Substitutions in a nanobody against PqqD

The target is coenzyme PQQ synthesis protein D (PqqD) from Pseudomonadota.

Target sequence: MFSANARINKRQDQLTSEIDGKVILLEADSGKYFAFDDISTDIWNRLDTTPLLADLCNALAKDYDADLKTIQMDVYKLISMLASNNLIEISE

Starting nanobody, numbered sequentially rather than by an antibody scheme: QLQLVESGGGLVQAGGSMRLSCAASGTLEIVSMGWHRQAPGKQRELVAKIFFSLPKYDDSVKGRFTISRDNTKNTVYLQMNSLKVEDTAVYYCAADVYEDKPPTYWGQGTQVTVSS

The two are predicted to dock like this:
């Protein structure tokens, strides 16, 4: 798990659009195309105002009326996938 | 590439139960998996999907259907209880990935027929 002080920063070199409320990204270096579902889109958009991992998870648990541990695990998996695909950077 | 292999389906009496499964094979990172259905004369509609561990259900199946996922096998299951004639449809497994075009892969579908 990332630390409570982890900050999630979007990389700035993506082309972003939205179709039916769902985010679509083109990662510039690889040319890869990424399409987010509704939950991933919500999390992605929250990073603009809530980049600290602890705050993000607390907000999602509250808004989805969900167990915090479950949210932490799901966010960890998503963030790991985004980092491995060069879509975010994580700093502490 | 990603391939989806569906199993289950068939004929069942109203009030009965049935379990569908769908196994994904390939190297793509799967974000979510789920089931859509298409009844005769209707458009394909979402039944249930699971984003990692978080399920989402169409209102018409809440409380009757349960979706689950075995992440070690990239396999999703749909347990369908208290089946109704209106649940009769072709059920399609779907898997969403972030990094391919198109982002959604579909199974070939399996018929579920609920008789009264």
């Amino acid at each position: 798990m990332f630390s409570a002080n982890a900050r999630i920063n979007k990389r700035q070199d993506q082309l972003t659009s939205e179709i039916d409320g769902k985010v679509i990204l083109l990662e510039a270096d690889s040319g890869k195309y990424f399409a987010f579902d509704d939950i991933s889109t919500d999390i992605w958009n929250r990073l603009d105002t809530t980049p600290l991992l602890a705050d993000l998870c607390n907000a999602l648990a509250k808004d989805y009326d969900a167990d915090l541990k479950t949210i932490q695990m799901d966010v960890y998996k998503l963030i790991s996938m985004l980092a491995s695909n060069n879509l975010i950077e994580i700093s502490e | 590439q990603l391939q989806l292999v569906e199993s289950g389906g068939g004929l069942v009496q109203a009030g009965g139960s049935m379990r569908l499964s769908c196994a994904a094979s390939g190297t793509l990172e799967i974000v979510s998996m789920g089931w859509h259905r298409q009844a005769p004369g209707k458009q394909r509609e979402l039944v249930a999907k699971i984003f990692f561990s978080l399920p989402k259900y169409d209102d018409s199946v809440k409380g009757r259907f349960t979706i689950s996922r075995d992440n070690t096998k990239n396999t999703v299951y749909l347990q369908m209880n208290s089946l109704k004639v209106e649940d009769t449809a072709v059920y399609y497994c779907a898997a969403d990935v972030y990094e391919d075009k198109p982002p959604t892969y579909w199974g070939q579908g399996t018929q579920v027929t609920v008789s009264s």

Every structure here is a computed model, and every binding outcome is a prediction rather than a measurement.

1. We begin with Ser53Asp, in the nanobody's CDR2. The starting design, our first parent, has no reliable placement on the target, so we cannot say what Ser53 touches. The candidate ranks lower and is set aside. Its placement is also uncertain, leaving no contacts to explain the result.

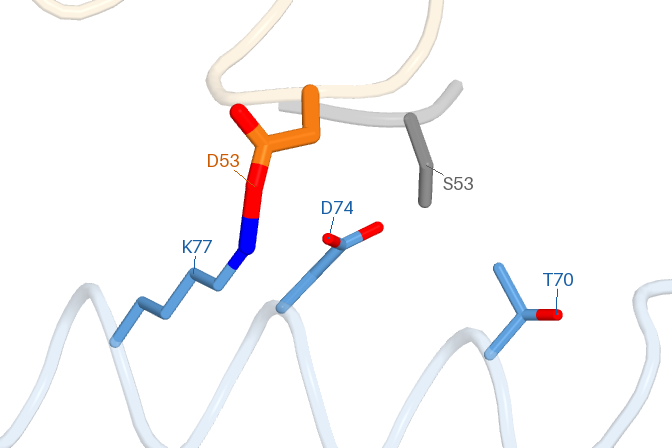
Ser53Asp, with the old side chain in gray, the new one in orange, and target residues Thr70, Asp74 and Lys77 in blue. The close-ups each come from a single predicted structure, whose polar contacts are dashed; the text counts only contacts that most of the models share.

2. Next door is Leu54Arg, where the old residue's partners are equally unknown. Predicted binding is reduced, and we keep the parent. The arginine variant does not settle into a dependable complex either, so the cause remains open.

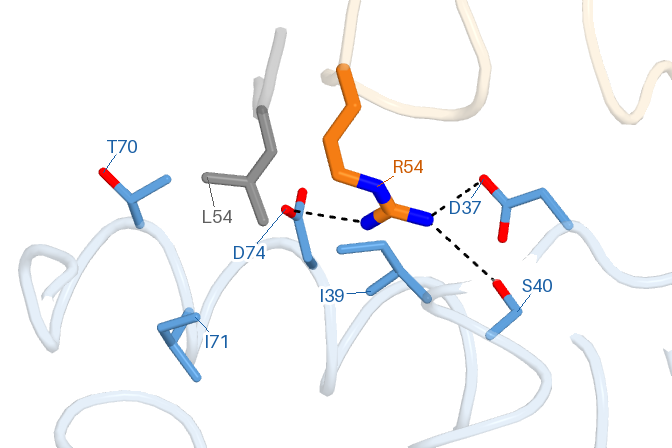
Leu54Arg, shown with target residues including Ile39, Ile71 and Asp74.

3. Now we move to CDR3 for Tyr98Leu, again without knowing what the old side chain touches. This candidate ranks far higher and becomes the parent. A defined interface appears: Leu98 nestles against the target's Phe34, Phe36, Met81 and Leu82, and its backbone hydrogen-bonds to that of Ala35. Leucine probably fits this greasy patch between strand and helix better than the larger, hydroxyl-bearing tyrosine.

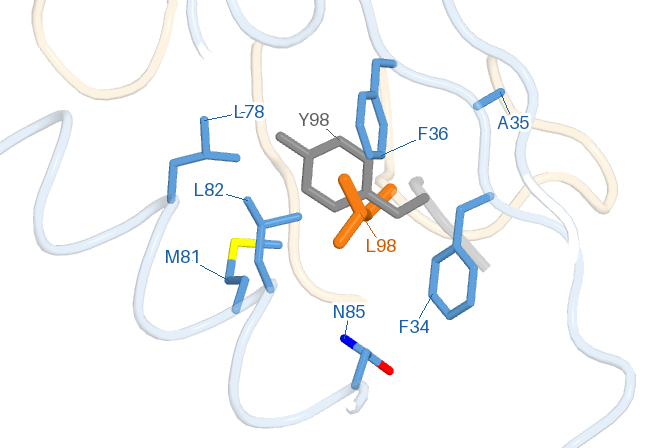
Tyr98Leu, with target residues including Phe34, Ala35, Phe36, Met81 and Leu82.

4. With Leu98 in place, we try Leu54Thr. In the parent, Leu54 lies against the target's Tyr64 and Ile71, with a hydrogen bond from its backbone to Asp74. Predicted affinity increases greatly, and we carry this substitution forward too. Thr54 contacts target Tyr64 and Ala66, keeps the backbone bond, and adds a side-chain hydrogen bond to Asp74. Nearby, the binder's Lys56 gains contact with target Ile39, while its Ser53 gives up a hydrogen bond to Asp74. Threonine likely suits this partly polar site by offering both a hydroxyl for the carboxylate and a methyl for packing.

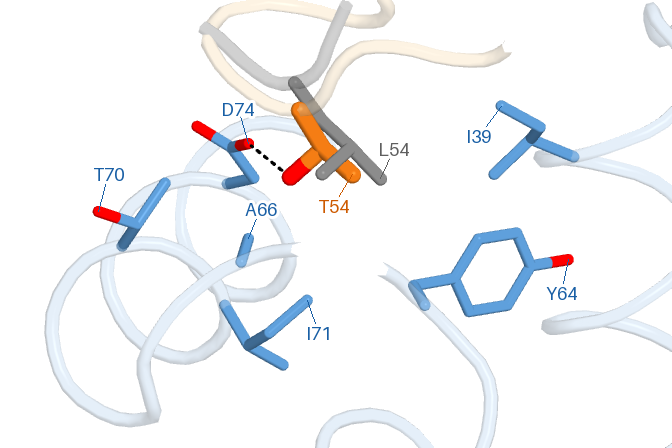
Leu54Thr, with target residues including Tyr64, Ala66, Ile71 and Asp74.

5. Lys56Phe replaces a CDR2 lysine that forms a salt bridge with target Asp38 and leans on Ile39. The candidate is predicted to bind worse, so the parent stays. The ring reaches target Ile39 and Tyr64, but the salt bridge is gone, and binder Thr54 loses its packing on Tyr64 and Ala66. New contacts from the binder's Phe51 to Asp37 and Ser53 to Asp74 apparently cannot make up for this.

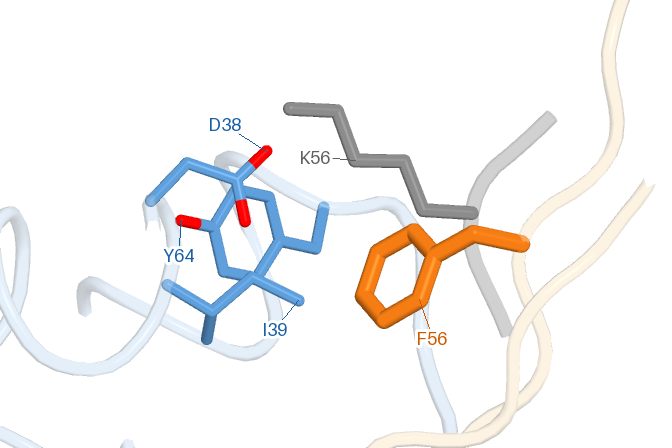
Lys56Phe beside the target's Asp38, Ile39 and Tyr64.

6. Consider Pro55Asp, at a CDR2 proline that only grazes Asp65 in a target loop. Predicted binding is sharply reduced, and we drop the candidate. The nanobody can no longer be placed with confidence. So slight a contact hardly explains this; perhaps proline holds CDR2 in shape, or the new carboxylate is repelled by Asp65.

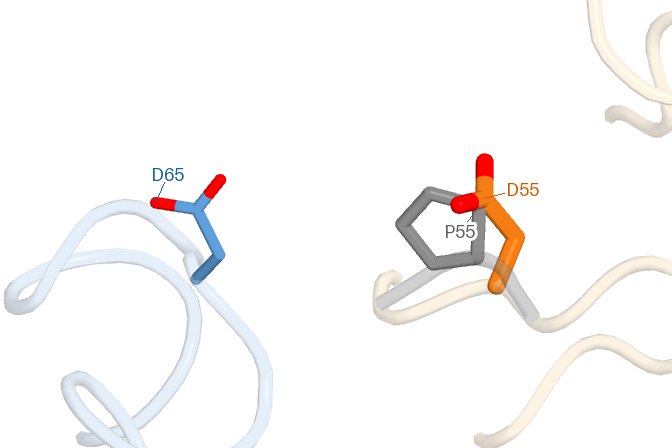
Pro55Asp and the target's Asp65.

7. Lys101Asp reverses a charge in CDR3, where the lysine rests against target Tyr33. Predicted binding is essentially unchanged, and the parent is retained. Asp101 finds no lasting partner on the target, which suggests that the lysine's contact contributes little.

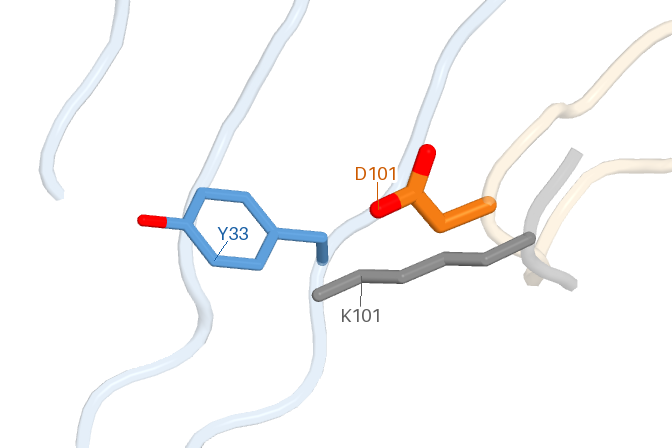
Lys101Asp and the target's Tyr33.

8. Leu98Tyr restores the starting residue, now alongside Thr54. The leucine it replaces sits among target Phe34, Phe36, Met81 and Leu82, with a backbone bond to Ala35. Predicted affinity decreases, so leucine stays. Tyrosine keeps the backbone bond and the contacts with Phe36 and Met81, but trades Phe34 and Leu82 for Leu78 and Ser40, hydrogen-bonding to the latter. That added bond seems to be worth less than leucine's hydrophobic fit.

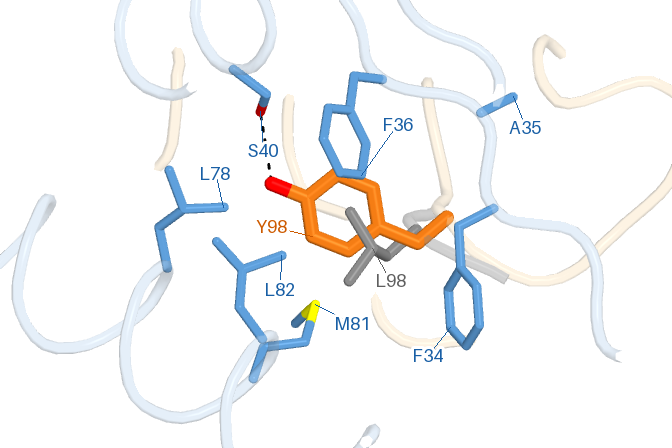
Leu98Tyr, with target residues including Phe34, Phe36, Ser40, Leu78 and Leu82.

9. We return to the lysine that pairs with target Asp38 and touches Ile39, this time with Lys56His. The candidate ranks far lower and is discarded. Histidine makes no salt bridge and only brushes Ile39, although binder Ser53 regains a hydrogen bond to Asp74. Shorter and mostly uncharged, histidine probably supplies neither lysine's charge pairing nor the packing that phenylalanine retains.

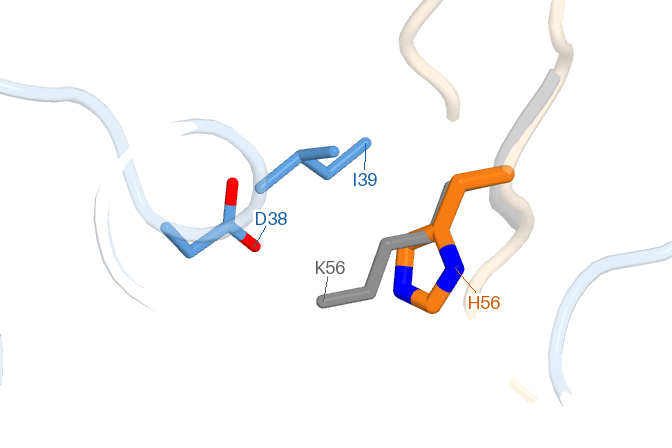
Lys56His beside the target's Asp38 and Ile39.

10. Phe51Asn changes a CDR2 ring that contacts Ile39, Ser40, Ile43, Asp74 and Leu78 on the target's helices. This variant is predicted to bind much worse, and we keep phenylalanine. No trustworthy complex emerges. A small polar amide presumably cannot cover the largely hydrophobic surface that the ring occupies.

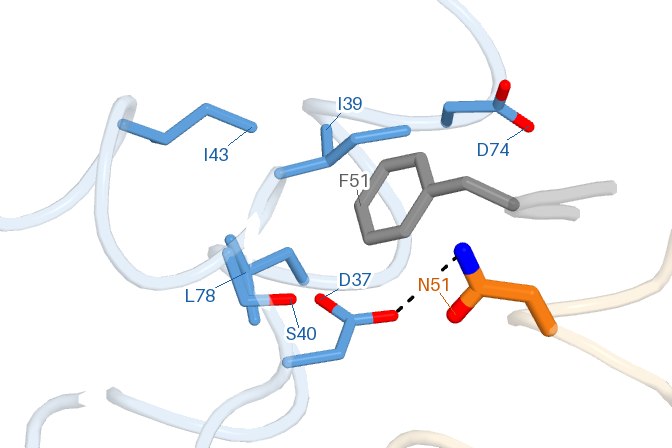
Phe51Asn, with target residues including Ile39, Ile43 and Leu78.

11. Over in CDR1, Glu29Met alters a glutamate in only glancing contact with target Met81. Predicted binding is reduced, leaving the parent in place. Met29 does pack against Met81, so the contacts do not account for the decline. Adding a hydrophobic contact need not improve a design.

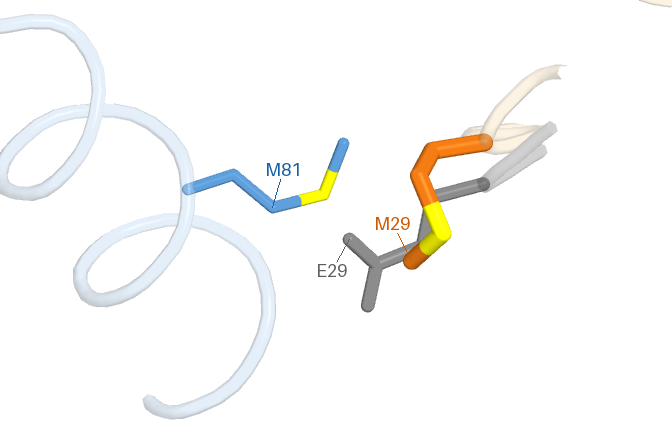
Glu29Met and the target's Met81.

12. Asp96Tyr removes a CDR3 carboxylate that lies against target Asp37, like charge beside like charge. The candidate ranks about level with the parent, which we keep. Tyr96 contacts target Ala35, Phe36 and Asp37, hydrogen-bonding to the backbones of Ala35 and Asp37. Meanwhile, binder Leu98 loses its backbone bond to Ala35, and binder Phe51 its contact with Ser40. The gains and losses plausibly cancel.

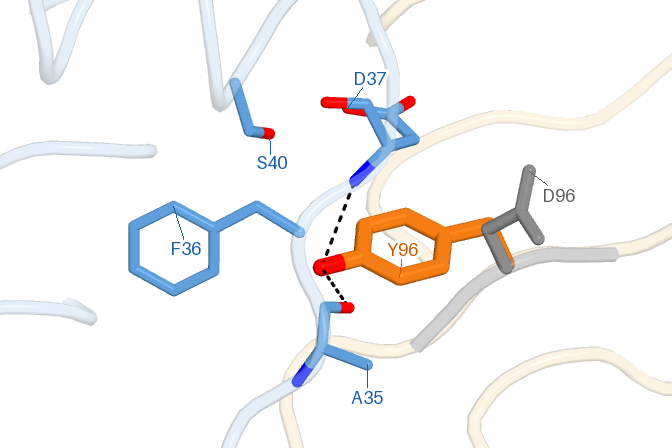
Asp96Tyr beside the target's Ala35, Phe36, Asp37 and Ser40.

13. Asp96Glu lengthens that same side chain next to target Asp37 while preserving its charge. Predicted affinity is about the same, and aspartate stays. Glu96 no longer packs against Asp37, but its charge remains close, so the lost packing appears to matter little.

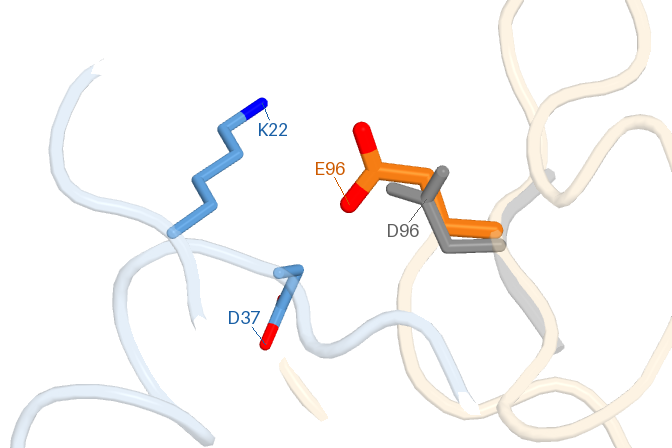
Asp96Glu with the target's Lys22 and Asp37.

14. Back in CDR2, Ser53Arg replaces a serine whose backbone hydrogen-bonds to target Asp74. Predicted binding is effectively unchanged, so the substitution is not adopted. Arginine makes the same main-chain bond, which likely explains the tolerance. That need not extend to every side chain: aspartate ranks lower in the starting design, conceivably because its charge opposes an approach to Asp74.

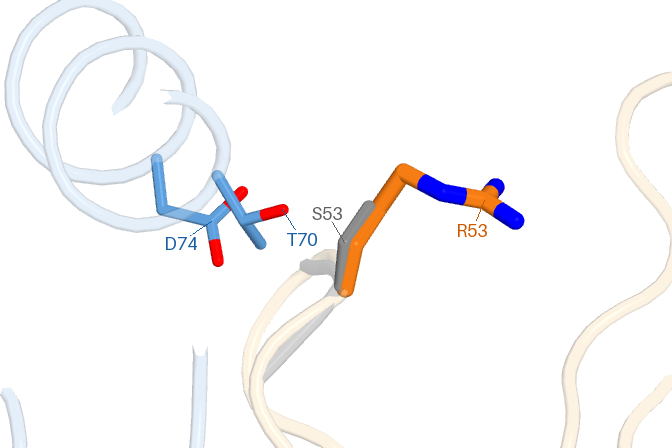
Ser53Arg with the target's Thr70 and Asp74.

15. Phe51Arg revisits the ring lying across target Ile39, Ser40, Ile43, Asp74 and Leu78. Predicted affinity decreases steeply, and the parent stands. As with asparagine, the model offers no reliable binding arrangement. Although arginine is large and Asp74 is nearby, burying a charge among those hydrophobic side chains is probably too costly.

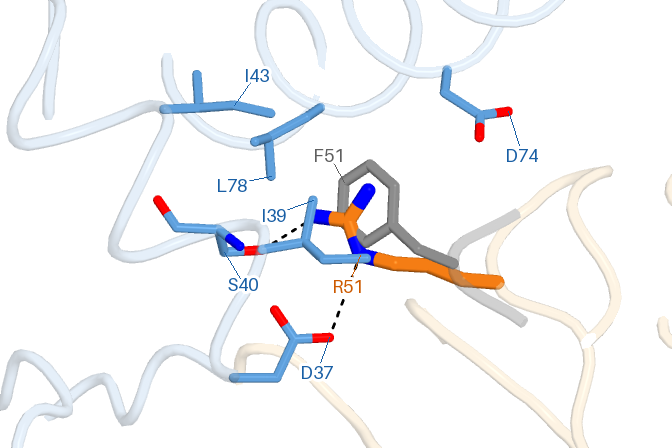
Phe51Arg, with target residues including Ile39, Ile43, Asp74 and Leu78.

16. Pro103Ser exchanges a CDR3 proline that rests on target Ala35. Predicted binding is improved, and this candidate becomes the parent. Ser103 still touches Ala35, while binder Asp100 now packs against target Phe34 and Ala35. Releasing proline's backbone constraint may let the loop settle more closely along the target's strand.

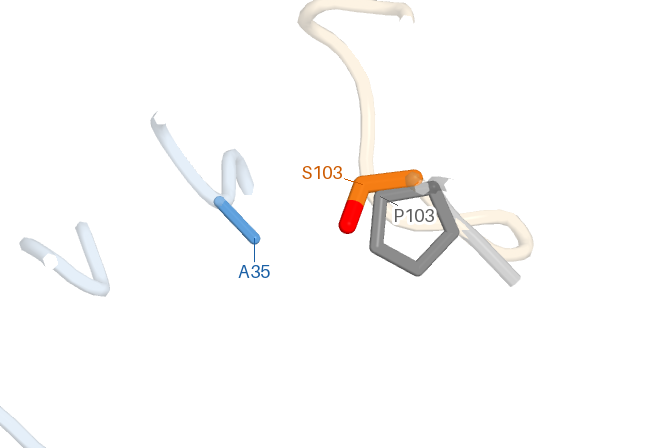
Pro103Ser and the target's Ala35.

The best design overall is Leu54Thr+Tyr98Leu+Pro103Ser, which ranks far higher than the start and has a confidently modelled interface.

Final sequence: QLQLVESGGGLVQAGGSMRLSCAASGTLEIVSMGWHRQAPGKQRELVAKIFFSTPKYDDSVKGRFTISRDNTKNTVYLQMNSLKVEDTAVYYCAADVLEDKPSTYWGQGTQVTVSS

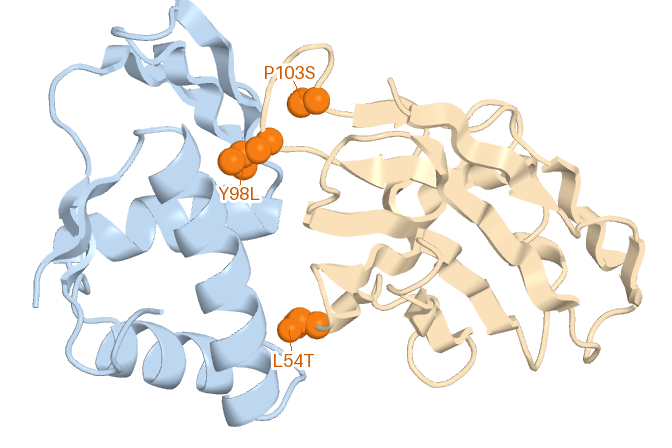
The final complex, with the target in pale blue, the binder in pale orange, and side chains that differ from the start as orange spheres.

So what does PqqD want from a binder? The predictions favor hydrophobic anchors that fit their sites: phenylalanine at binder position 51, against target Ile39, Ile43 and Leu78, and leucine at 98, against Phe34, Phe36, Met81 and Leu82. Around these, they favor complements to the target's acids: threonine at 54 to hydrogen-bond with Asp74, and lysine at 56 to pair with Asp38. The binder's Lys49 also forms salt bridges with target Asp37 and Asp38, and its Phe52 lies along the helix bearing Leu78, though no candidate tests either.

Loop shape seems to count as well. The predictions favor proline at 55 but serine at 103, with the CDR3 backbone bonded to the target strand at Tyr33 and Ala35. Binder positions 96 and 101 tolerate the substitutions tried, and 53 accepts arginine. What the predictions advise against is a polar or charged residue at 51, loss of the positive charge at 56, aspartate at 53 or 55, arginine at 54, tyrosine at 98, and methionine at 29.